# Reshaping a nanobody's interface with a DUF1934 protein

Our target was a DUF1934 domain-containing protein from Staphylococcaceae. The site lay mostly on its beta strands, where aromatic and aliphatic side chains mixed with polar ones, and extended into the neighbouring loops.

The target sequence: MDKKETMYRINQVVDMNGERKRYEQTVTAEVLERKDRYLRYTEQLDDYEIDVVMRVGDDFIKIQRRGIINMNFHFQQGETTDTFYESPAGKHHFRINTIVLDIGEVAIEIRYELYDHNGKLGDYHYKIRKVG

The starting binder, a nanobody: QVQLQESGGGLVQAGGSLRLSCAASGSKFDIYLVGWYRQAPGKQRELVAHSFRNDEPGYADSVKGRFTISRDNAKNTVYLQMNSLKPEDTAVYYCNAQTPDFIRSEGMYWGQGTQVTVSS

A model of the two together, with the target as the first chain:
């Protein structure tokens, strides 16, 4: 079983409260190929590190984030899934509605909406692509 | 893009009260998880109280019954009412706002802090 380190560029667009924000980062991920593809990488959030495991299946993506913020994501085309945002301030229930899930060999695109029990919080566009 | 400004700190005798304010600008924060943290010298920042939309607020055990967080979304402002203050409440108090997000995009916003000093 070969583990390889591969660089990925992540682009995100967040549209909340009538404001659109764009983010870009480059991460080095350990990539493990089995039935599904697994990417392991670390994100820096201010003074904190967040460990990320992304599982890429044929028609779904699952993301586990651990650190000062814990969340588990399940993206599946046309489905709404439950998730919990856990931080030092507690645990909060949200729902993810996956609008577009496009899984390619070198790039993945996800468009989704985030909801709580009071309604929609925002629209999100996430793209991760292999560099090089 | 969210800027937070705390006010209301100062010197107070044990048993006294203070009310801290945190005014937000640059974005409405009514969908943000907003909280008060404090940091005493040589210690890590610790959560004091938090508020999210219409959910029940949460408190650290050390301040339950003495501190109350509230928010005024029309004024984009969060308050911390601190009653029955003790010397161990002495710290710099920080306002914090976080956007819940499934894939990390934006971190936490912090104010500059306001000093609270409780004397014996």
């Amino acid at each position: 079983m070969d583990k390889k380190e591969t660089m990925y560029r992540i682009n995100q667009v967040v549209d909340m409260n009538g404001e659109r924000k764009r983010y870009e980062q480059t991460v080095t991920a350990e990539v493990l190929e089995r039935k599904d593809r697994y990417l392991r990488y670390t994100e820096q959030l201010d003074d904190y590190e967040i460990d990320v495991v992304m599982r890429v299946g044929d028609d779904f993506i699952k993301i586990q984030r651990r650190g000062i913020i814990n969340m588990n994501f399940h993206f599946q085309q046309g489905e709404t899934t439950d998730t919990f945002y856990e931080s030092p301030a507690g645990k909060h229930h949200f729902r993810i509605n996956t609008i577009v899930l496009d899984i390619g060999e070198v790039a993945i695109e996800i468009r989704y909406e985030l909801y709580d029990h009071n309604g929609k919080l925002g629209d999100y566009h996430y793209k991760i692509r292999k560099v090089g | 893009q969210v800027q937070l400004q705390e006010s209301g700190g100062g010197l107070v005798q044990a048993g006294g009260s203070l009310r801290l304010s945190c005014a937000a600008s640059g974005s409405k924060f009514d969908i943000y998880l907003v909280g008060w943290y404090r940091q005493a010298p040589g210690k890590q920042r610790e959560l004091v109280a938090h508020s999210f939309r219409n959910d029940e607020p949460g408190y650290a055990d050390s301040v339950k019954g003495r501190f109350t967080i509230s928010r005024d979304n029309a004024k984009n402002t969060v308050y911390l009412q601190m009653n029955s203050l003790k010397p161990e409440d002495t710290a710099v108090y920080y306002c914090n706002a976080q956007t819940p997000d499934f894939i990390r995009s934006e971190g936490m916003y912090w104010g500059q802090g306001t000093q609270v000093t409780v004397s014996s």

Numbering runs sequentially along each chain, without an antibody scheme. However plausible they look, all the structures and binding effects here were computed, not measured. Each trial applied one or more swaps to the best design so far, which I'll call the baseline.

## Across the CDR loops

Trial 1, Gln98Met in CDR3, came out level in the prediction. The glutamine had hydrogen-bonded to target Tyr85, whereas methionine rested against target Ile69. Elsewhere, hydrogen bonds to target His92 appeared and one to Glu19 vanished, so gains and losses may have cancelled. As after every tie, the baseline stayed unchanged.

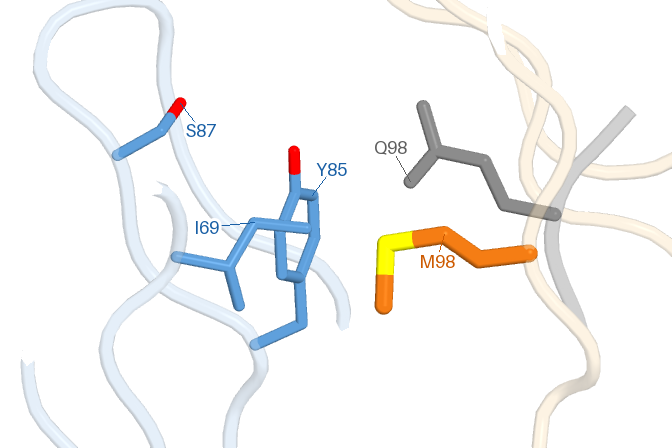
Gln98Met, with the old side chain gray, the new one orange, and target Ile69, Tyr85 and Ser87 blue. Dashes in these pictures mark polar contacts in a single prediction; some don't hold up in repeat predictions, and the text doesn't count them.

In trial 2, Asn54Gly + Gln98Ala, in CDR2 and CDR3, was about equal by the score. Position 54 only grazed the target either way, and alanine gave up the bond to target Tyr85. The binder shifted, engaging its Tyr32 while its Ile31 lost contact. Apparently the Gln98 hydrogen bond was replaceable.

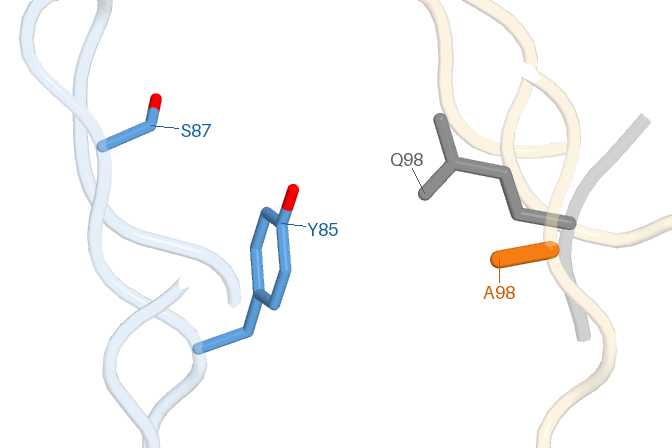
Gln98Ala beside target Tyr85 and Ser87.

Trial 3 combined Ser27Thr + Asp101Ile + Phe102Lys, spanning CDR1 and CDR3, and predicted binding held steady. Phe102 had sat among target Met71, Phe73, Phe94, Tyr112 and Leu114; lysine turned instead to target Tyr23. Ile101, however, reached a broad hydrophobic patch that included target Phe94 and Leu114, perhaps compensating. Thr27 added a hydrogen bond to target Lys21.

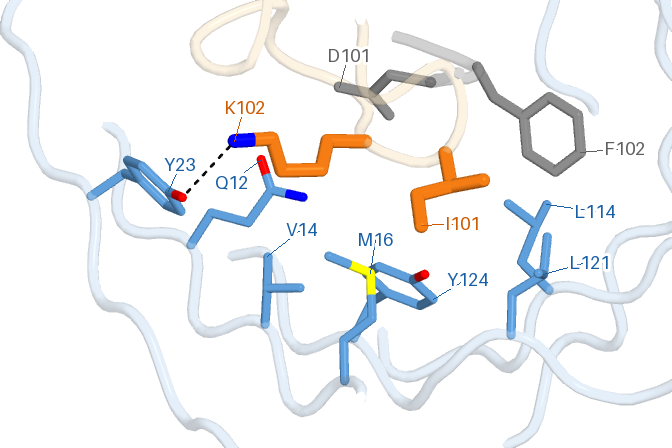
Phe102Lys and Asp101Ile near target Met16, Tyr23, Leu114 and Tyr124, with the old binder overlaid on the new pose.

With Asn54Gln in trial 4, the modelled interface neither improved nor deteriorated. The longer amide let CDR2 lean on target Asn118, which it had only brushed before, but that contact seemed to count for little.

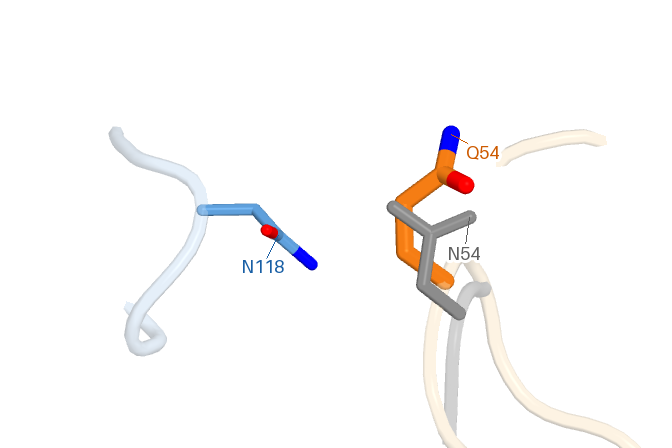
Asn54Gln next to target Asn118.

Trial 5, Ile103Glu in CDR3, was predicted to diminish binding and was dropped. Isoleucine had nestled against target Gln12 and Tyr126. The variant could not be placed reliably, so its contacts are unknown, but partly burying a carboxylate where a hydrocarbon had been would plausibly be costly.

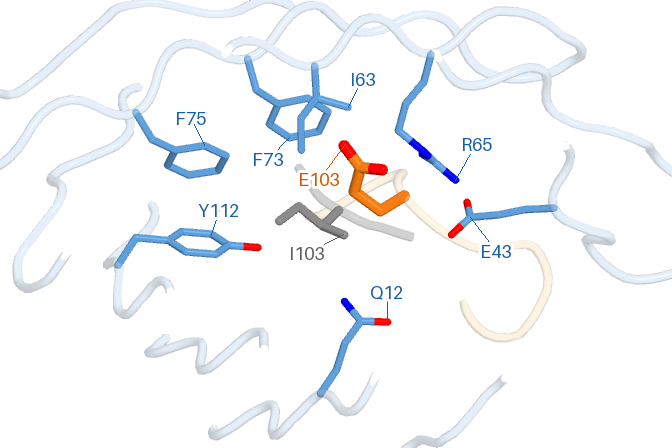
Ile103Glu overlaid on the earlier design's pose, among target Gln12, Glu43, Ile63, Arg65 and Phe73.

Trial 6 put Ile31Pro + Leu33Pro into CDR1 and came out far behind in the prediction. Ile31 had touched target Met16 and Asn17, and Leu33 had touched target Ala89 and His92. No trustworthy pose emerged. Proline restricts the backbone and removes its amide hydrogen, so either swap might have distorted the loop. Neither was kept.

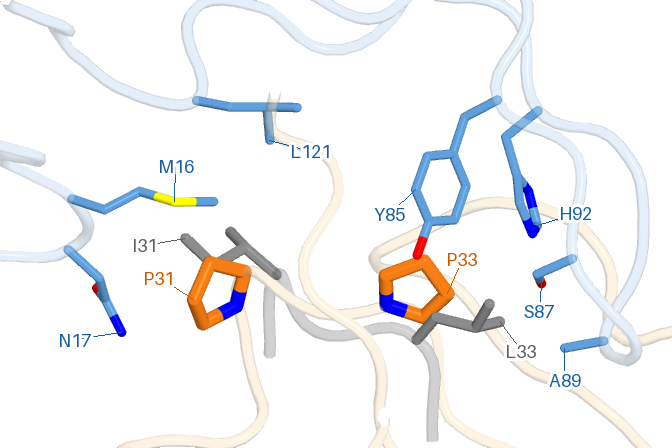
Ile31Pro + Leu33Pro with target Met16, Asn17, Ala89 and His92.

## Along CDR3 and its neighbours

Arg104Met, in trial 7, left predicted binding about where it was. Arginine had lain against target Leu45 and Arg65, bringing two positive charges close together. Methionine removed that pairing and met target Gln12, yet relieving the apparent repulsion was not enough to displace the baseline.

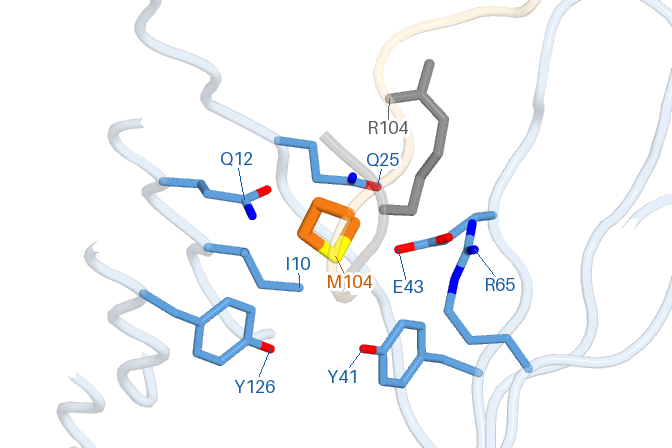
Arg104Met near target Gln12, Gln25, Glu43 and Arg65.

Trial 8, Tyr109Phe, tied by the score. The tyrosine had only skimmed target Lys21 and Tyr23, and phenylalanine found no lasting contact. In this pose, the hydroxyl probably contributed little.

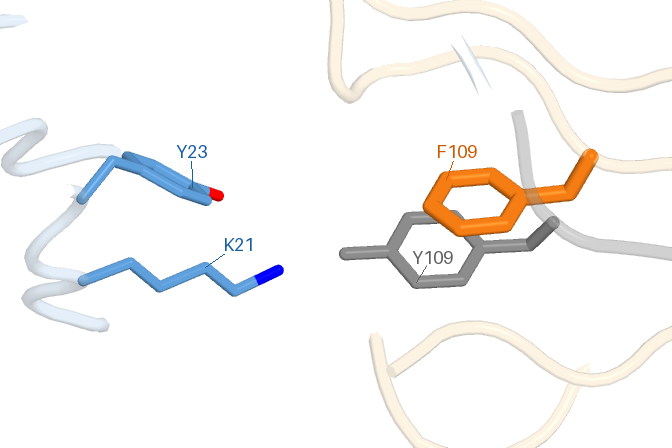
Tyr109Phe beside target Lys21 and Tyr23.

For trial 9, Asp101Ala + Phe102Ile + Ile103Phe, the prediction was again a draw. Ala101 lost the contact with target Tyr124, and Ile102 retained only target Phe73 and Tyr112. Meanwhile, Phe103 added target Ile63 and Phe75. Moving the aromatic ring one position along may simply have redistributed the hydrophobic packing.

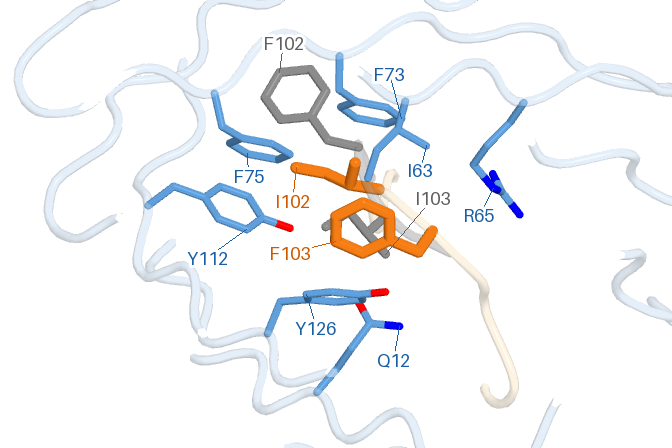
Phe102Ile and Ile103Phe among target Ile63, Phe73, Phe75, Tyr112 and Tyr126.

Trial 10 made the single swap Asp101Gly, and the modelled interface improved. Aspartate had pressed against target Tyr124; glycine hydrogen-bonded through its backbone to target Tyr85 and Tyr112. The pose shifted, bringing binder His50 onto target His92 and framework Tyr37 onto target Ile68. Shedding a charged side chain and gaining flexibility probably let the loop settle into these largely hydrophobic surroundings. This became the baseline.

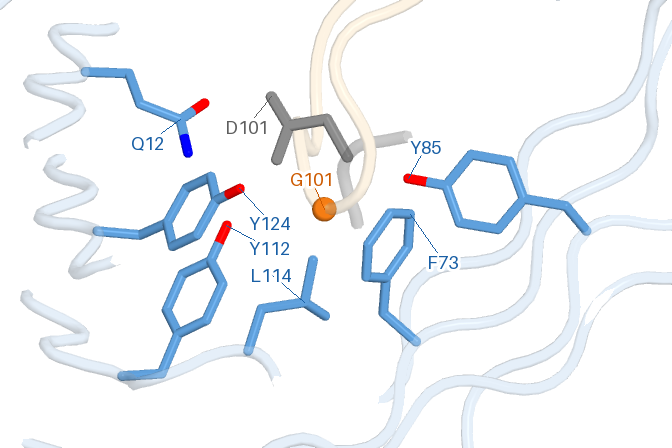
Asp101Gly with target Tyr85, Tyr112, Leu114 and Tyr124.

In trial 11, Leu33Ile + Thr99Pro, in CDR1 and CDR3, came out ahead in the prediction. Position 33 stayed on target Tyr85 but exchanged His92 for Phe94, while proline touched target Met16 just as threonine had. The beta-branched isoleucine may have fitted the aromatic surface better, or proline may have steadied CDR3. Their effects could not be separated, and both were carried forward.

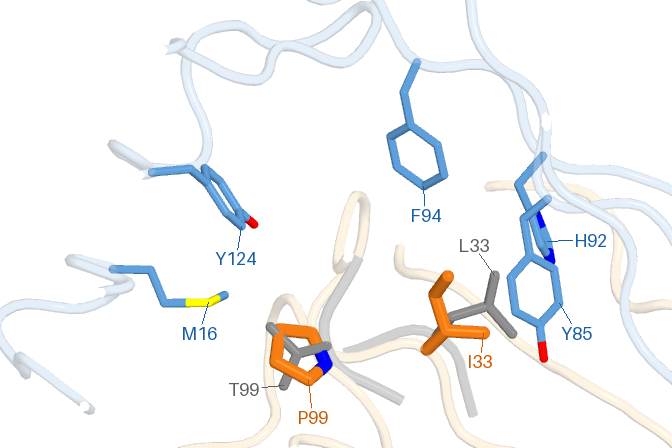
Leu33Ile + Thr99Pro near target Met16, Tyr85, His92 and Phe94.

Arg104Ser, in trial 12, was predicted to boost binding and joined the baseline. By now the arginine stretched across target Gln12, Tyr23, Glu24 and Gln25. Serine kept just a hydrogen bond to Gln25, but its neighbours found contacts: Pro100 with target Met16, the Ile103 backbone with target Gln12, and Ser105 with target Glu43. Since methionine had made no difference, albeit in an earlier pose, small size or polarity may have mattered more than losing the charge.

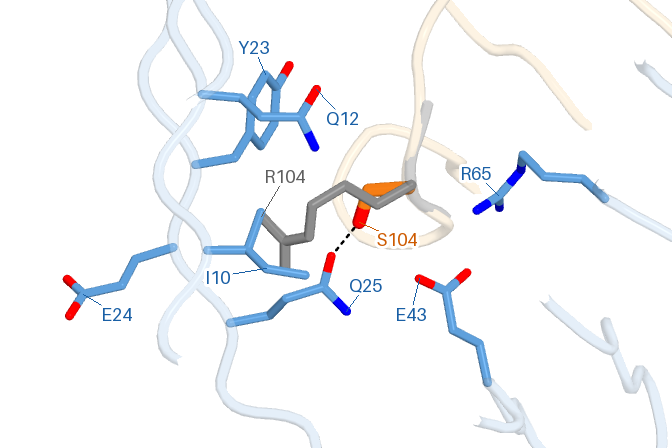
Arg104Ser among target Gln12, Tyr23, Glu24, Gln25 and Glu43.

## The CDR3 tip and the flanking loops

Trial 13, Lys28Asn + Phe102Ile, matched the baseline by the score and was not retained. In CDR1, lysine had offered a backbone hydrogen bond to target Glu19, whereas asparagine bonded to target Met16, Asn17 and Glu19. But binder Asp30 and Ile31 let go of Asn17, and Ile102 lacked the phenylalanine's reach to target Tyr124. The changes may have offset one another.

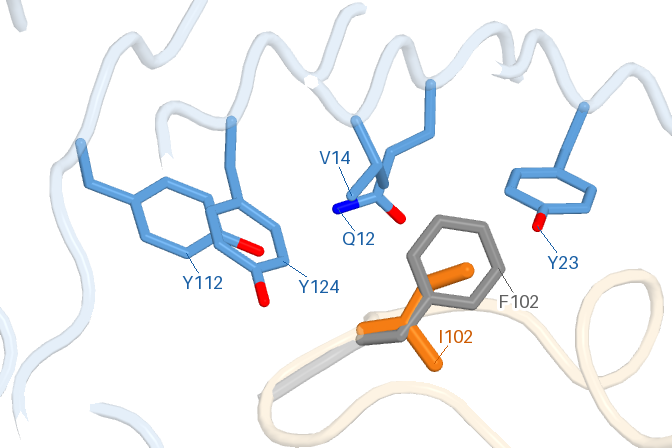
Phe102Ile near target Gln12, Val14, Tyr23 and Tyr124.

With Gly58Tyr + Gly101Phe in trial 14, the modelled interface deteriorated sharply, and the baseline stood. Tyr58, in CDR2, found no stable partner. Phe101 met target Met71, Tyr85, Phe94 and Leu114, which sounds attractive, but the glycine's backbone bond to target Tyr112 disappeared. The binder moved, and its Tyr32, Ile33 and Tyr37 each lost a contact. I suspect the bulk at 101, although this pair alone could not establish that.

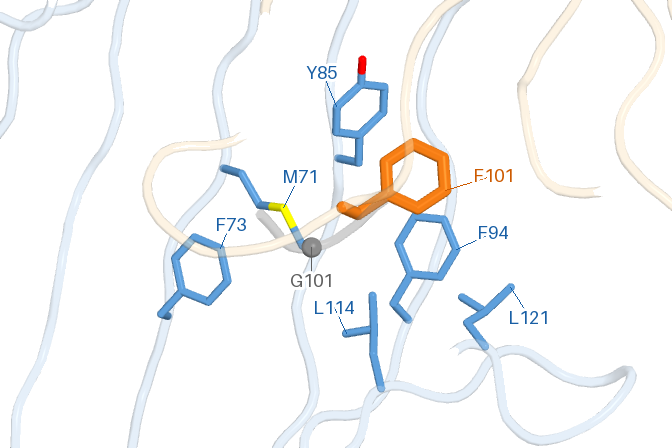
Gly101Phe among target Met71, Tyr85, Phe94 and Leu114.

Trial 15, Ile31Asn + Glu106Gln + Gly107Ala, was superior by the score. In CDR1, Asn31 preserved the packing against target Met16 and Asn17, reached Leu121 and hydrogen-bonded to Asn17. In CDR3, Gln106 traded contact with target Gln25 for a hydrogen bond to the target's Glu24 backbone, and Ala107 rested on target Tyr23, which glycine had scarcely reached. The amides and the extra methyl group may each have helped, and all three swaps entered the baseline together.

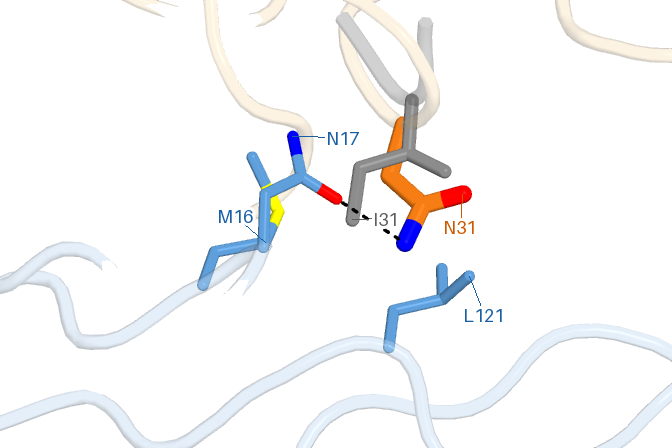
Ile31Asn beside target Met16, Asn17 and Leu121.

In trial 16, Phe52Ile + Phe102Leu proved inferior by the score and was discarded. In CDR2, Ile52 held on to target His92 and Phe94 but no longer reached Asp116 or Leu121. Leu102 kept its backbone hydrogen bonds and gained target Phe75, while losing Val52 and Arg65. Smaller aliphatic groups probably covered these surfaces less well than the rings, though either swap could have been responsible.

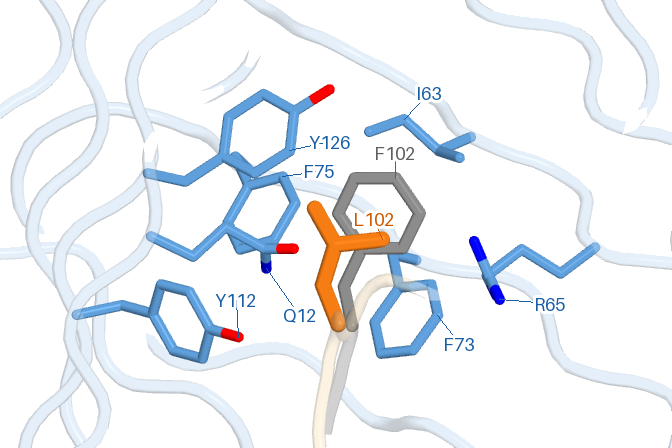
Phe102Leu among target Ile63, Arg65, Phe73, Phe75 and Tyr126.

Trial 17, Gly101Phe alone, was predicted to diminish binding greatly and was rejected. Glycine had lain just within reach of target Met71, Phe73, Tyr112, Leu114 and Tyr124. Phenylalanine ended up against target Met16 and Tyr124 in a shifted pose, and the framework lost contacts with target Ile68 and Asp47. This swap was therefore damaging by itself, probably because the settled loop left no room for a ring.

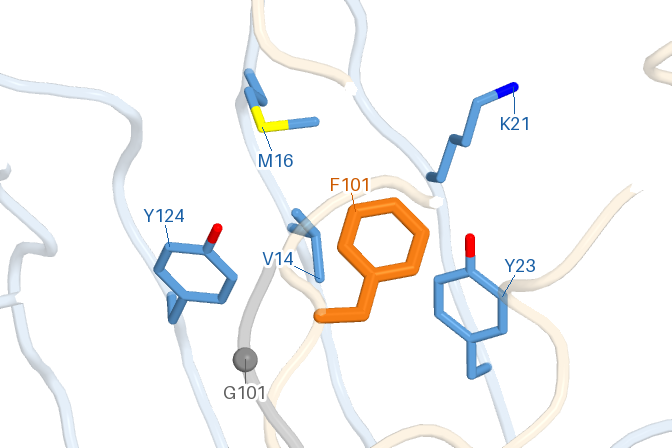
Gly101Phe near target Val14, Met16 and Tyr124, with the old binder overlaid on the new pose.

## The whole interface

The best design was the one from trial 15, which came out far ahead of the start in the prediction and had a confidently modelled interface. It carried Ile31Asn + Leu33Ile + Thr99Pro + Asp101Gly + Arg104Ser + Glu106Gln + Gly107Ala.

Its sequence: QVQLQESGGGLVQAGGSLRLSCAASGSKFDNYIVGWYRQAPGKQRELVAHSFRNDEPGYADSVKGRFTISRDNAKNTVYLQMNSLKPEDTAVYYCNAQPPGFISSQAMYWGQGTQVTVSS

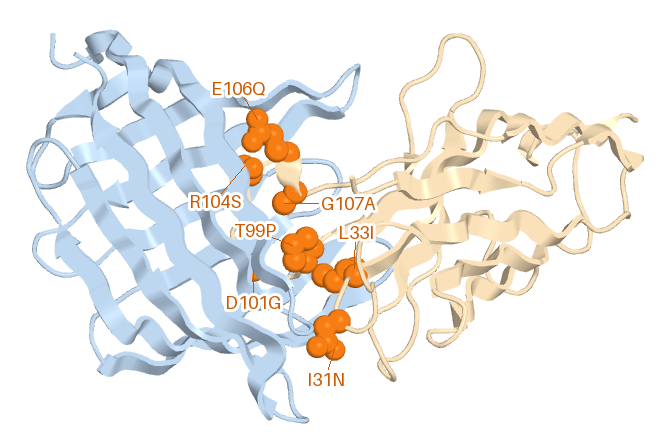
The whole final complex, with the target pale blue, the binder pale orange, and side chains that differ from the start as orange spheres.

So what did this target want from a binder? The predictions favored a CDR3 lying close against the strands, with glycine at 101, a small polar residue at 104, and backbone hydrogen bonds from positions 102 to 105 to target Gln12, Glu43, Arg65 and Tyr112. Binder Pro99 and Pro100 covered the hydrophobic surface around target Met16. Phe102 finished against target Val52, Ile63, Phe73 and Tyr126, although its partners varied between models and earlier combinations had tolerated its replacement.

Around that centre, the favored design placed hydrophobic Ile33 and aromatic Phe52 on target Phe94, neutral amides at 31 and 106, and alanine at 107 against target Tyr23, all tested only in combination. Binder His50 hydrogen-bonded to target His92, Arg53 paired with target Asp116, and the framework engaged target Asp47, Tyr48 and Ile68, though no trial swapped those binder residues.

The predictions argued against a bulky ring at 101, glutamate at 103, prolines together at 31 and 33, and trimming both aromatics at 52 and 102. They favored side chains that let the whole loop fit, even when a larger one offered more contacts of its own.